# Minibinder edits against a Bullifex methyltransferase

The target is methylated-DNA--[protein]-cysteine S-methyltransferase from Bullifex.

Target sequence: MTTSISTIVGELFISGDESFITEVTLEKKELTGSNPLLDSAKSQLSEYFDGTRKVFDLPLDLSKLTSFQKKVLQCCAKIPYGETLTYKDIALLIGNPRASRAVGNALHNNPIMIIIPCHRVLAKHSDGGFAFGLEVKSKLLKLESGQK

Starting binder: EEEEEEEEEEEGESPEEVIRIFRIVAKIMLDMDEETKENIAKAFAKRFNLDPEWGKKMFKRLLKLFEEEEEQQ

Structure prediction before any mutation:
Amino acid sequence: MTTSISTIVGELFISGDESFITEVTLEKKELTGSNPLLDSAKSQLSEYFDGTRKVFDLPLDLSKLTSFQKKVLQCCAKIPYGETLTYKDIALLIGNPRASRAVGNALHNNPIMIIIPCHRVLAKHSDGGFAFGLEVKSKLLKLESGQK
Amino acid sequence: EEEEEEEEEEEGESPEEVIRIFRIVAKIMLDMDEETKENIAKAFAKRFNLDPEWGKKMFKRLLKLFEEEEEQQ
Repeated sequence: MTTSISTIVGELFISGDESFITEVTLEKKELTGSNPLLDSAKSQLSEYFDGTRKVFDLPLDLSKLTSFQKKVLQCCAKIPYGETLTYKDIALLIGNPRASRAVGNALHNNPIMIIIPCHRVLAKHSDGGFAFGLEVKSKLLKLESGQK
Repeated sequence: EEEEEEEEEEEGESPEEVIRIFRIVAKIMLDMDEETKENIAKAFAKRFNLDPEWGKKMFKRLLKLFEEEEEQQ
């Protein structure tokens, strides 16, 4: 099932079944309905955009990801609200110190944006890249820094 | 000057930035096994041009502190 919410970064599409969230994206999707888990995801994401939620409590389905991508995204999911790391930092944390470019690719293909906070991973001298553009990344980072 | 891109990396992060990153890394590796934690601690100490043994001791202290904080949640 797929539902959506309006946010400061656009219409956010949330997909899953009754047990797991499978996707959160700004890529337009056909709306097919909701369920109690998706309603909870909408509520938690709305609270995040209101600035009142810093931690998500939602079950995620990462079973379709490669072993490497799963390691990257699971590490990324642990970056605290309002904090950032670099691609190199993630590479070190997953035990592949020379894999910074591959880390970037894994983050670019993150199926569950915001809940898995790929926007919190930067290049050393810049914001780096982002699947939905640097303006979206900048807005998410600004929200988390407490800027209004 | 060797610094174009590397000068920042060669000069390293400020002490405040190093501490910030160490705290975040310690939180992320909290539930990892001990051998993995030690390898990561050495890698980050090396990244910041710090004594590997100092890095290991610092991470051990941070991990213990965060374990106690989690238990109080």

All structures and outcomes here are computed predictions, not measurements, and real binding may differ.

1. With R20K and F44R, the mutant ranks far worse than the starting design. In the start, R20 on binder helix 1 forms a salt bridge with target E83 and hydrogen-bonds to the T84 backbone, while F44 on helix 2 rests against target D89, L92 and L93. The mutant cannot be placed reliably on the target. A charge beside two leucines is a plausible cause, but the shorter lysine may also matter.

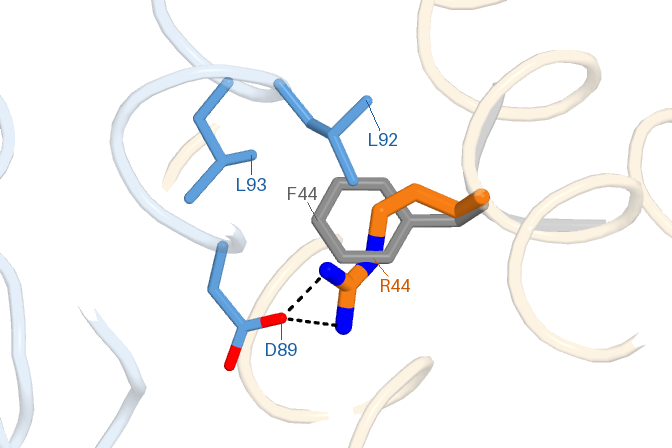
F44R with target D89, L92 and L93, showing the old side chain in gray, the new one in orange and target residues in blue. Throughout, dashed lines are the polar contacts of just the one model drawn; the text counts only contacts that most of the models share.

2. E8L and D31Y, both in binder loops, leave the ranking about the same. E8 loses its contact with target K124 and D31 its salt bridge with target K78, and neither replacement finds a lasting partner. Binder I28 picks up target I79. The two acidic side chains appear dispensable, and the start remains the running best.

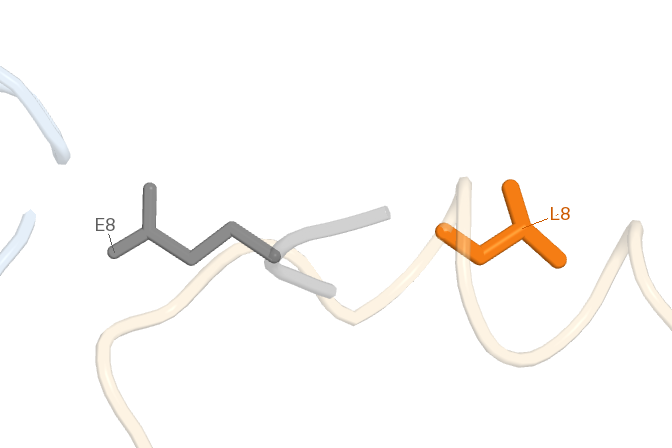
E8L, with the old binder laid onto the new pose and no target residue near enough to draw.

3. The predicted effect of I24V and N39R is positive, and both are carried forward. On helix 1, the smaller valine keeps target E83 and L85 but gives up P80, which binder K27 now meets. Binder I28 gains target I79, while V25 loses target L93. On helix 2, N39 had no stable partner, whereas the longer arginine hydrogen-bonds to the backbone of target L92 and L93. Either the repacking or the new bonds could account for the gain.

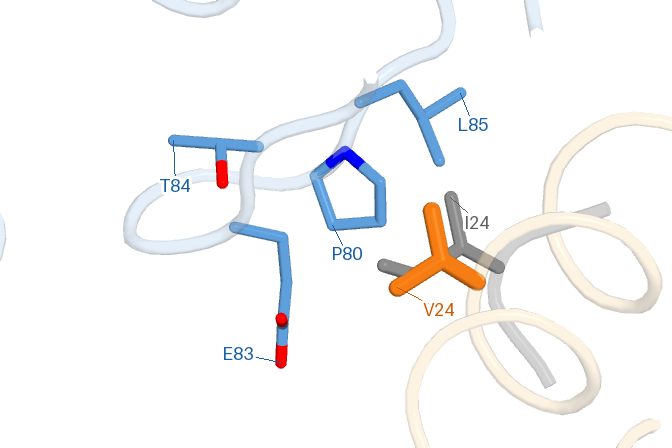
I24V with target P80, E83, T84 and L85.

4. D31T has an essentially neutral predicted effect and is not kept. In the running best, this loop aspartate no longer holds a steady contact, and threonine adds a hydrogen bond to target K78. The bond seems to be worth little, perhaps because water competes for it.

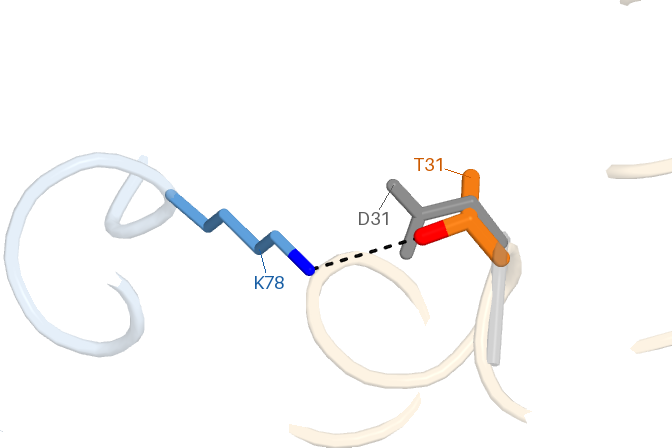
D31T with target K78.

5. A43K and F44M, neighbours on helix 2, give a mutant that ranks far worse. Position 43 contacts target L92 as either alanine or lysine, but methionine at 44 keeps only L92, losing D89 and L93. Binder R39 loses its backbone hydrogen bonds, although V25 regains target L93. A flexible chain may cover this patch less well than a flat ring, though the lysine could share the blame.

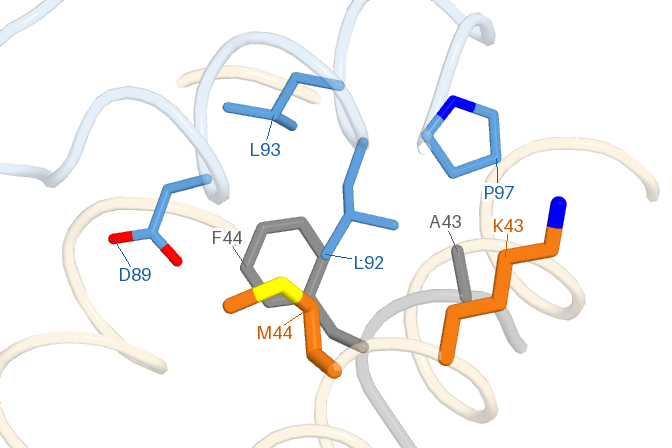
F44M and A43K with target D89, L92, L93 and P97.

6. For F44L alone, the predicted effect is strongly negative. Where phenylalanine lay across target D89, L92 and L93, leucine only grazes L92. The binder shifts on the target, and R39 again loses its backbone bonds. This single edit suggests that hydrophobicity is not enough here, and that the ring's reach and shape help seat helix 2.

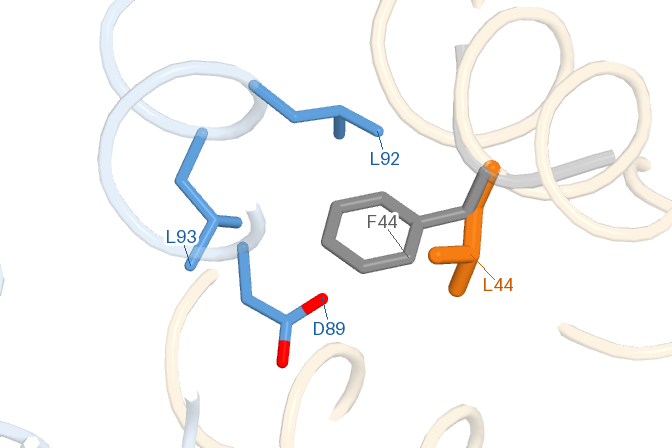
F44L with target D89, L92 and L93.

7. The I21R mutant ranks worse. On helix 1, isoleucine only brushes target L85 and D89, while arginine makes a hydrogen bond to T86 and a salt bridge with D89. However, binder K27 loses target P80, and R39 loses its bonds to the target backbone. The new polar contacts may come at the cost of the wider fit.

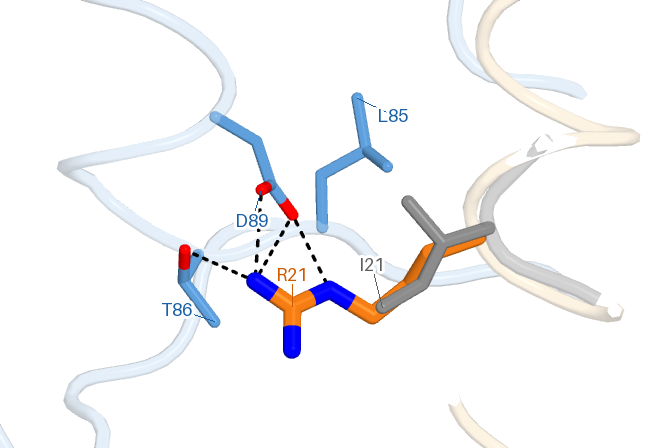
I21R with target L85, T86 and D89.

8. Together, E9W and I21W have a strongly negative predicted effect. Loop position 9 goes from no stable contact to a faint one with target K124. W21 lies against target D89 and hydrogen-bonds to it, but binder F44 loses that same residue. K27 also loses target P80, and R39 its bond to target L93. The bulky ring may crowd F44, although its effect is not separated from that of E9W.

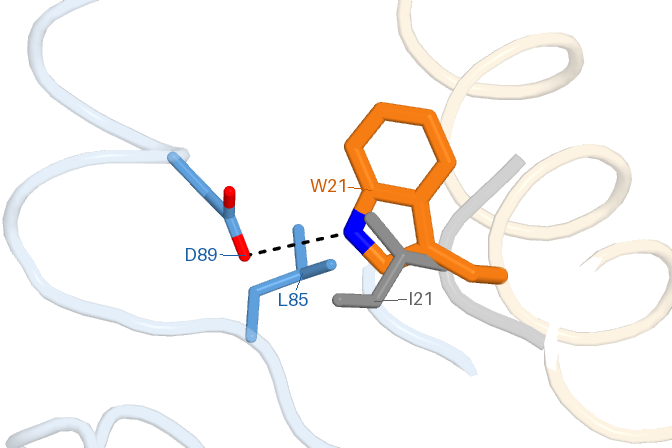
I21W with target L85 and D89.

9. L50V ranks better and joins the running best. Neither leucine nor valine at this binder loop position makes steady contact with the target, and the only interface change is the loss of the bond from R39 to the target L93 backbone. The contacts do not explain the gain, which might arise within the binder's own fold.

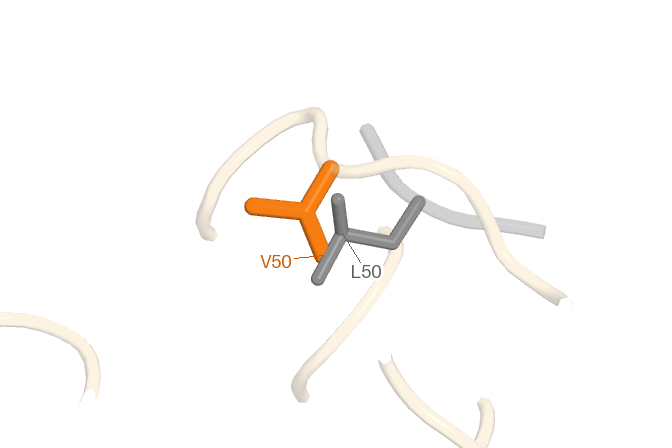
L50V, with no target residue near enough to draw.

10. E10P makes little difference to the ranking and is left behind. The glutamate, in the binder's acidic N-terminal stretch, lies against target K124, and proline has no lasting contact. As at position 8, touching this lysine seems optional.

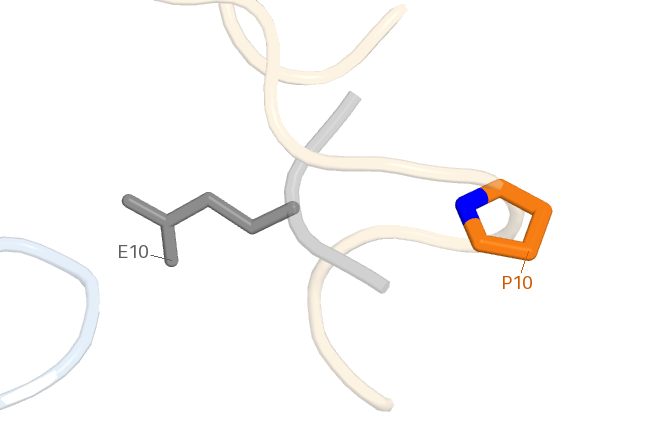
E10P, with the old binder laid onto the new pose and no target residue close enough to show.

11. A mutant carrying I21Y and F44W ranks far worse. Tryptophan on helix 2 keeps phenylalanine's contacts with target D89, L92 and L93. Tyrosine on helix 1 just reaches D89 and loses isoleucine's light contact with L85, and binder R20 loses its hydrogen bond to the target T84 backbone. Two enlarged side chains near D89 may disturb the fit, but neither can be singled out.

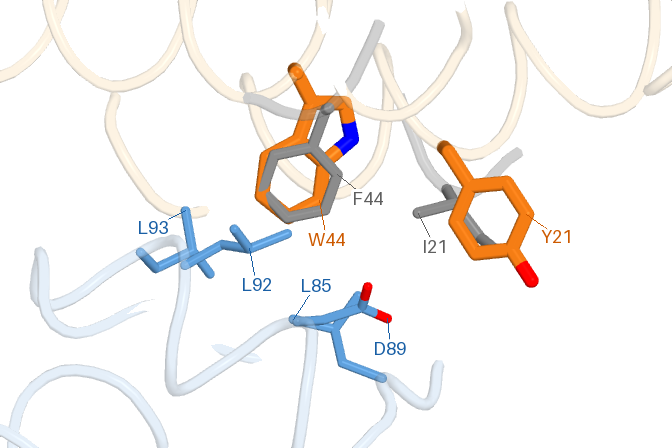
F44W and I21Y with target L85, D89, L92 and L93.

12. With E9D and I21L, the predicted effect is negative. The shorter aspartate loses the loop's faint contact with target K124. Leucine at 21 skims target L85 and D89 as isoleucine did, now also brushing T84, and binder R39 recovers its bond to target L93. These small changes offer no clear reason for the decline.

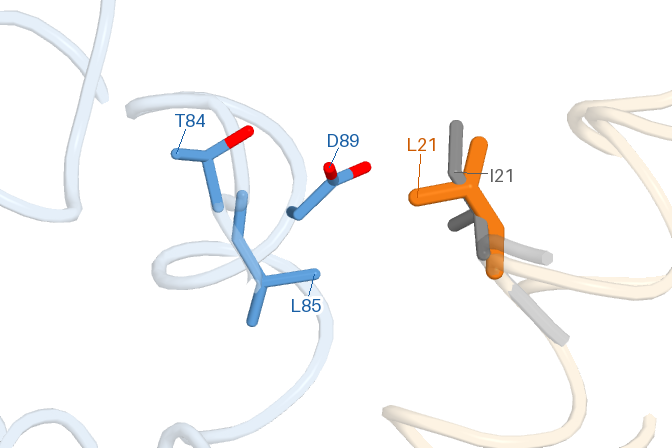
I21L with target T84, L85 and D89.

13. I28V and F66H yield a mutant that ranks better and becomes the running best. On helix 1, valine keeps isoleucine's contacts with target K78, I79 and L93 and adds C75, so the smaller side chain may settle more closely into this largely nonpolar patch. Binder D31 loses its intermittent salt bridge with K78. Position 66, on helix 3, has no stable target contact before or after, but could act through the fold, so the gain belongs to the pair.

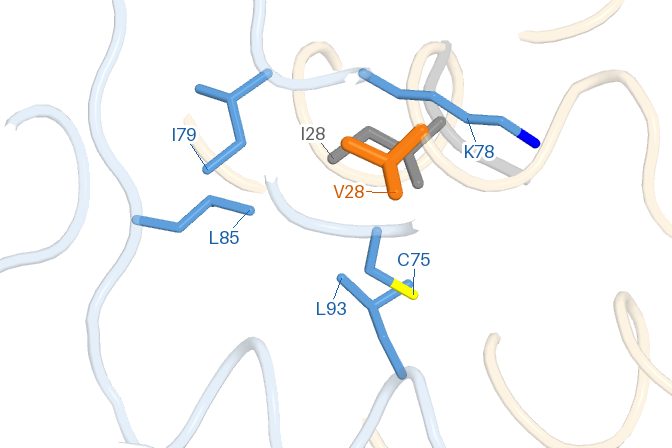
I28V with target C75, K78, I79, L85 and L93.

14. The combination of E10L and I21L ranks worse. L10 lies against target K124, where the loop glutamate only grazed K124 and H125. L21 keeps the light contacts with target L85 and D89, yet binder R20 loses its bond to the target T84 backbone, and R23 its salt bridge with target E83. Both mutants containing I21L decline, which hints that isoleucine's shape helps position helix 1, though each also carries a loop edit.

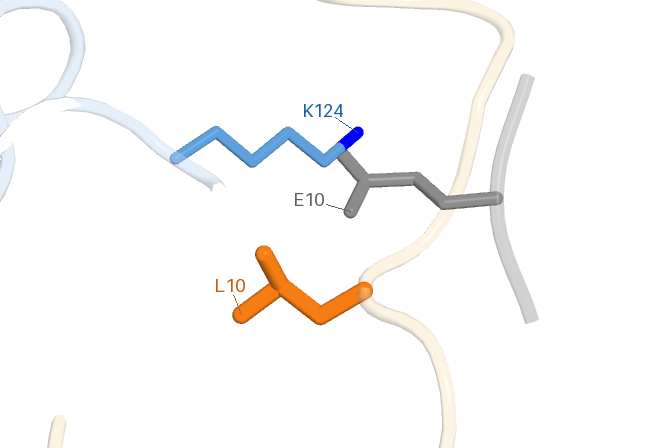
E10L with target K124, with the old binder laid onto the new pose.

15. The predicted effect of E3M is about neutral, and the running best is unchanged. Near the binder's N-terminus, glutamate forms a salt bridge with target R98, whereas uncharged methionine finds no steady partner. This charge pair apparently contributes little.

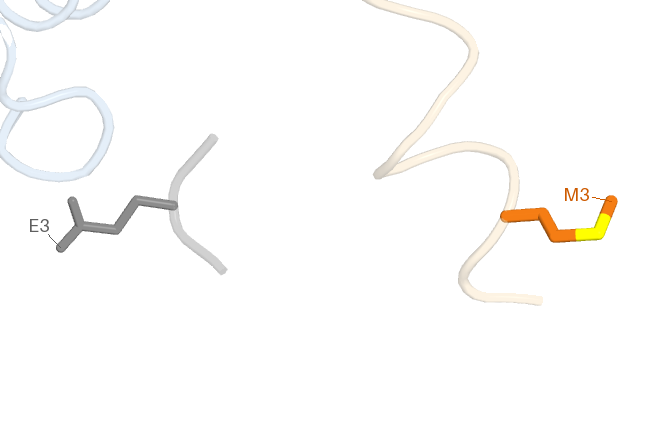
E3M, with the old binder laid onto the new pose and no target residue near enough to draw.

16. E2I ranks about level with the running best and is not adopted. Neither side chain at this N-terminal loop position engages the target steadily, which fits the lack of change.

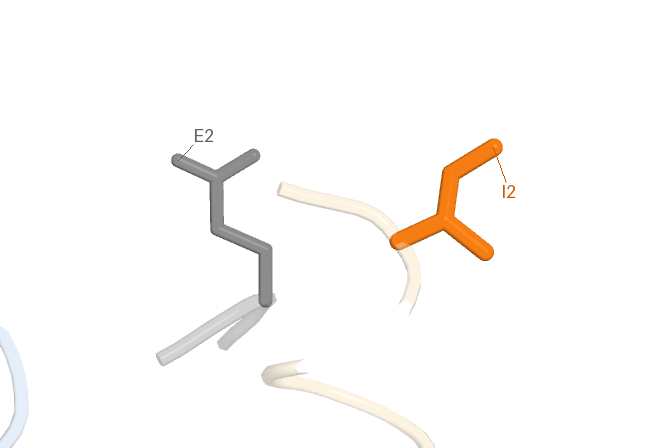
E2I, with the old binder laid onto the new pose and no target residue close enough to show.

The best design overall is mutant 13, carrying I24V, I28V, N39R, L50V and F66H. It ranks far better than the start, and its interface is predicted with confidence.

Final binder: EEEEEEEEEEEGESPEEVIRIFRVVAKVMLDMDEETKERIAKAFAKRFNVDPEWGKKMFKRLLKLHEEEEEQQ

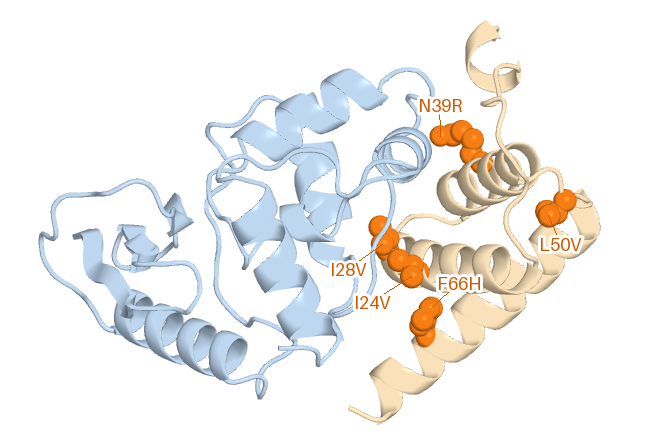
The whole final complex, with the target in pale blue, the binder in pale orange and the side chains that differ from the start as orange spheres.

The predictions favor a binder that covers the target's L92 and L93 with nonpolar side chains. Phenylalanine at binder position 44 is the clearest preference, with I40 also on L93. Along helix 1, compact hydrophobic residues suit position 24, against target E83 and L85, and position 28, against target C75, K78, I79 and L93, although each valine arrives with a second edit. Binder K27 covers target P80.

Around this core, the favored design meets the target's acids with arginines: binder R20 and R23 pair with E83, R20 also bonds to the T84 backbone, and R47 pairs with D89 while lying against K88 and L92. Binder R39 is less certain, since its backbone bonds are not a steady part of the final interface. The acidic N-terminal stretch reaches target R98 through E3 and K124 through E13, but edits at positions 2, 3, 8 and 10 can be tolerated, as can edits at loop position 31.

The predictions argue against replacing binder F44 or I21, since every mutant that changes either ranks worse, with F44L and I21R doing so unaccompanied. In particular, they discourage adding a long or bulky side chain beside target D89 to gain a polar contact while the surrounding fit loosens.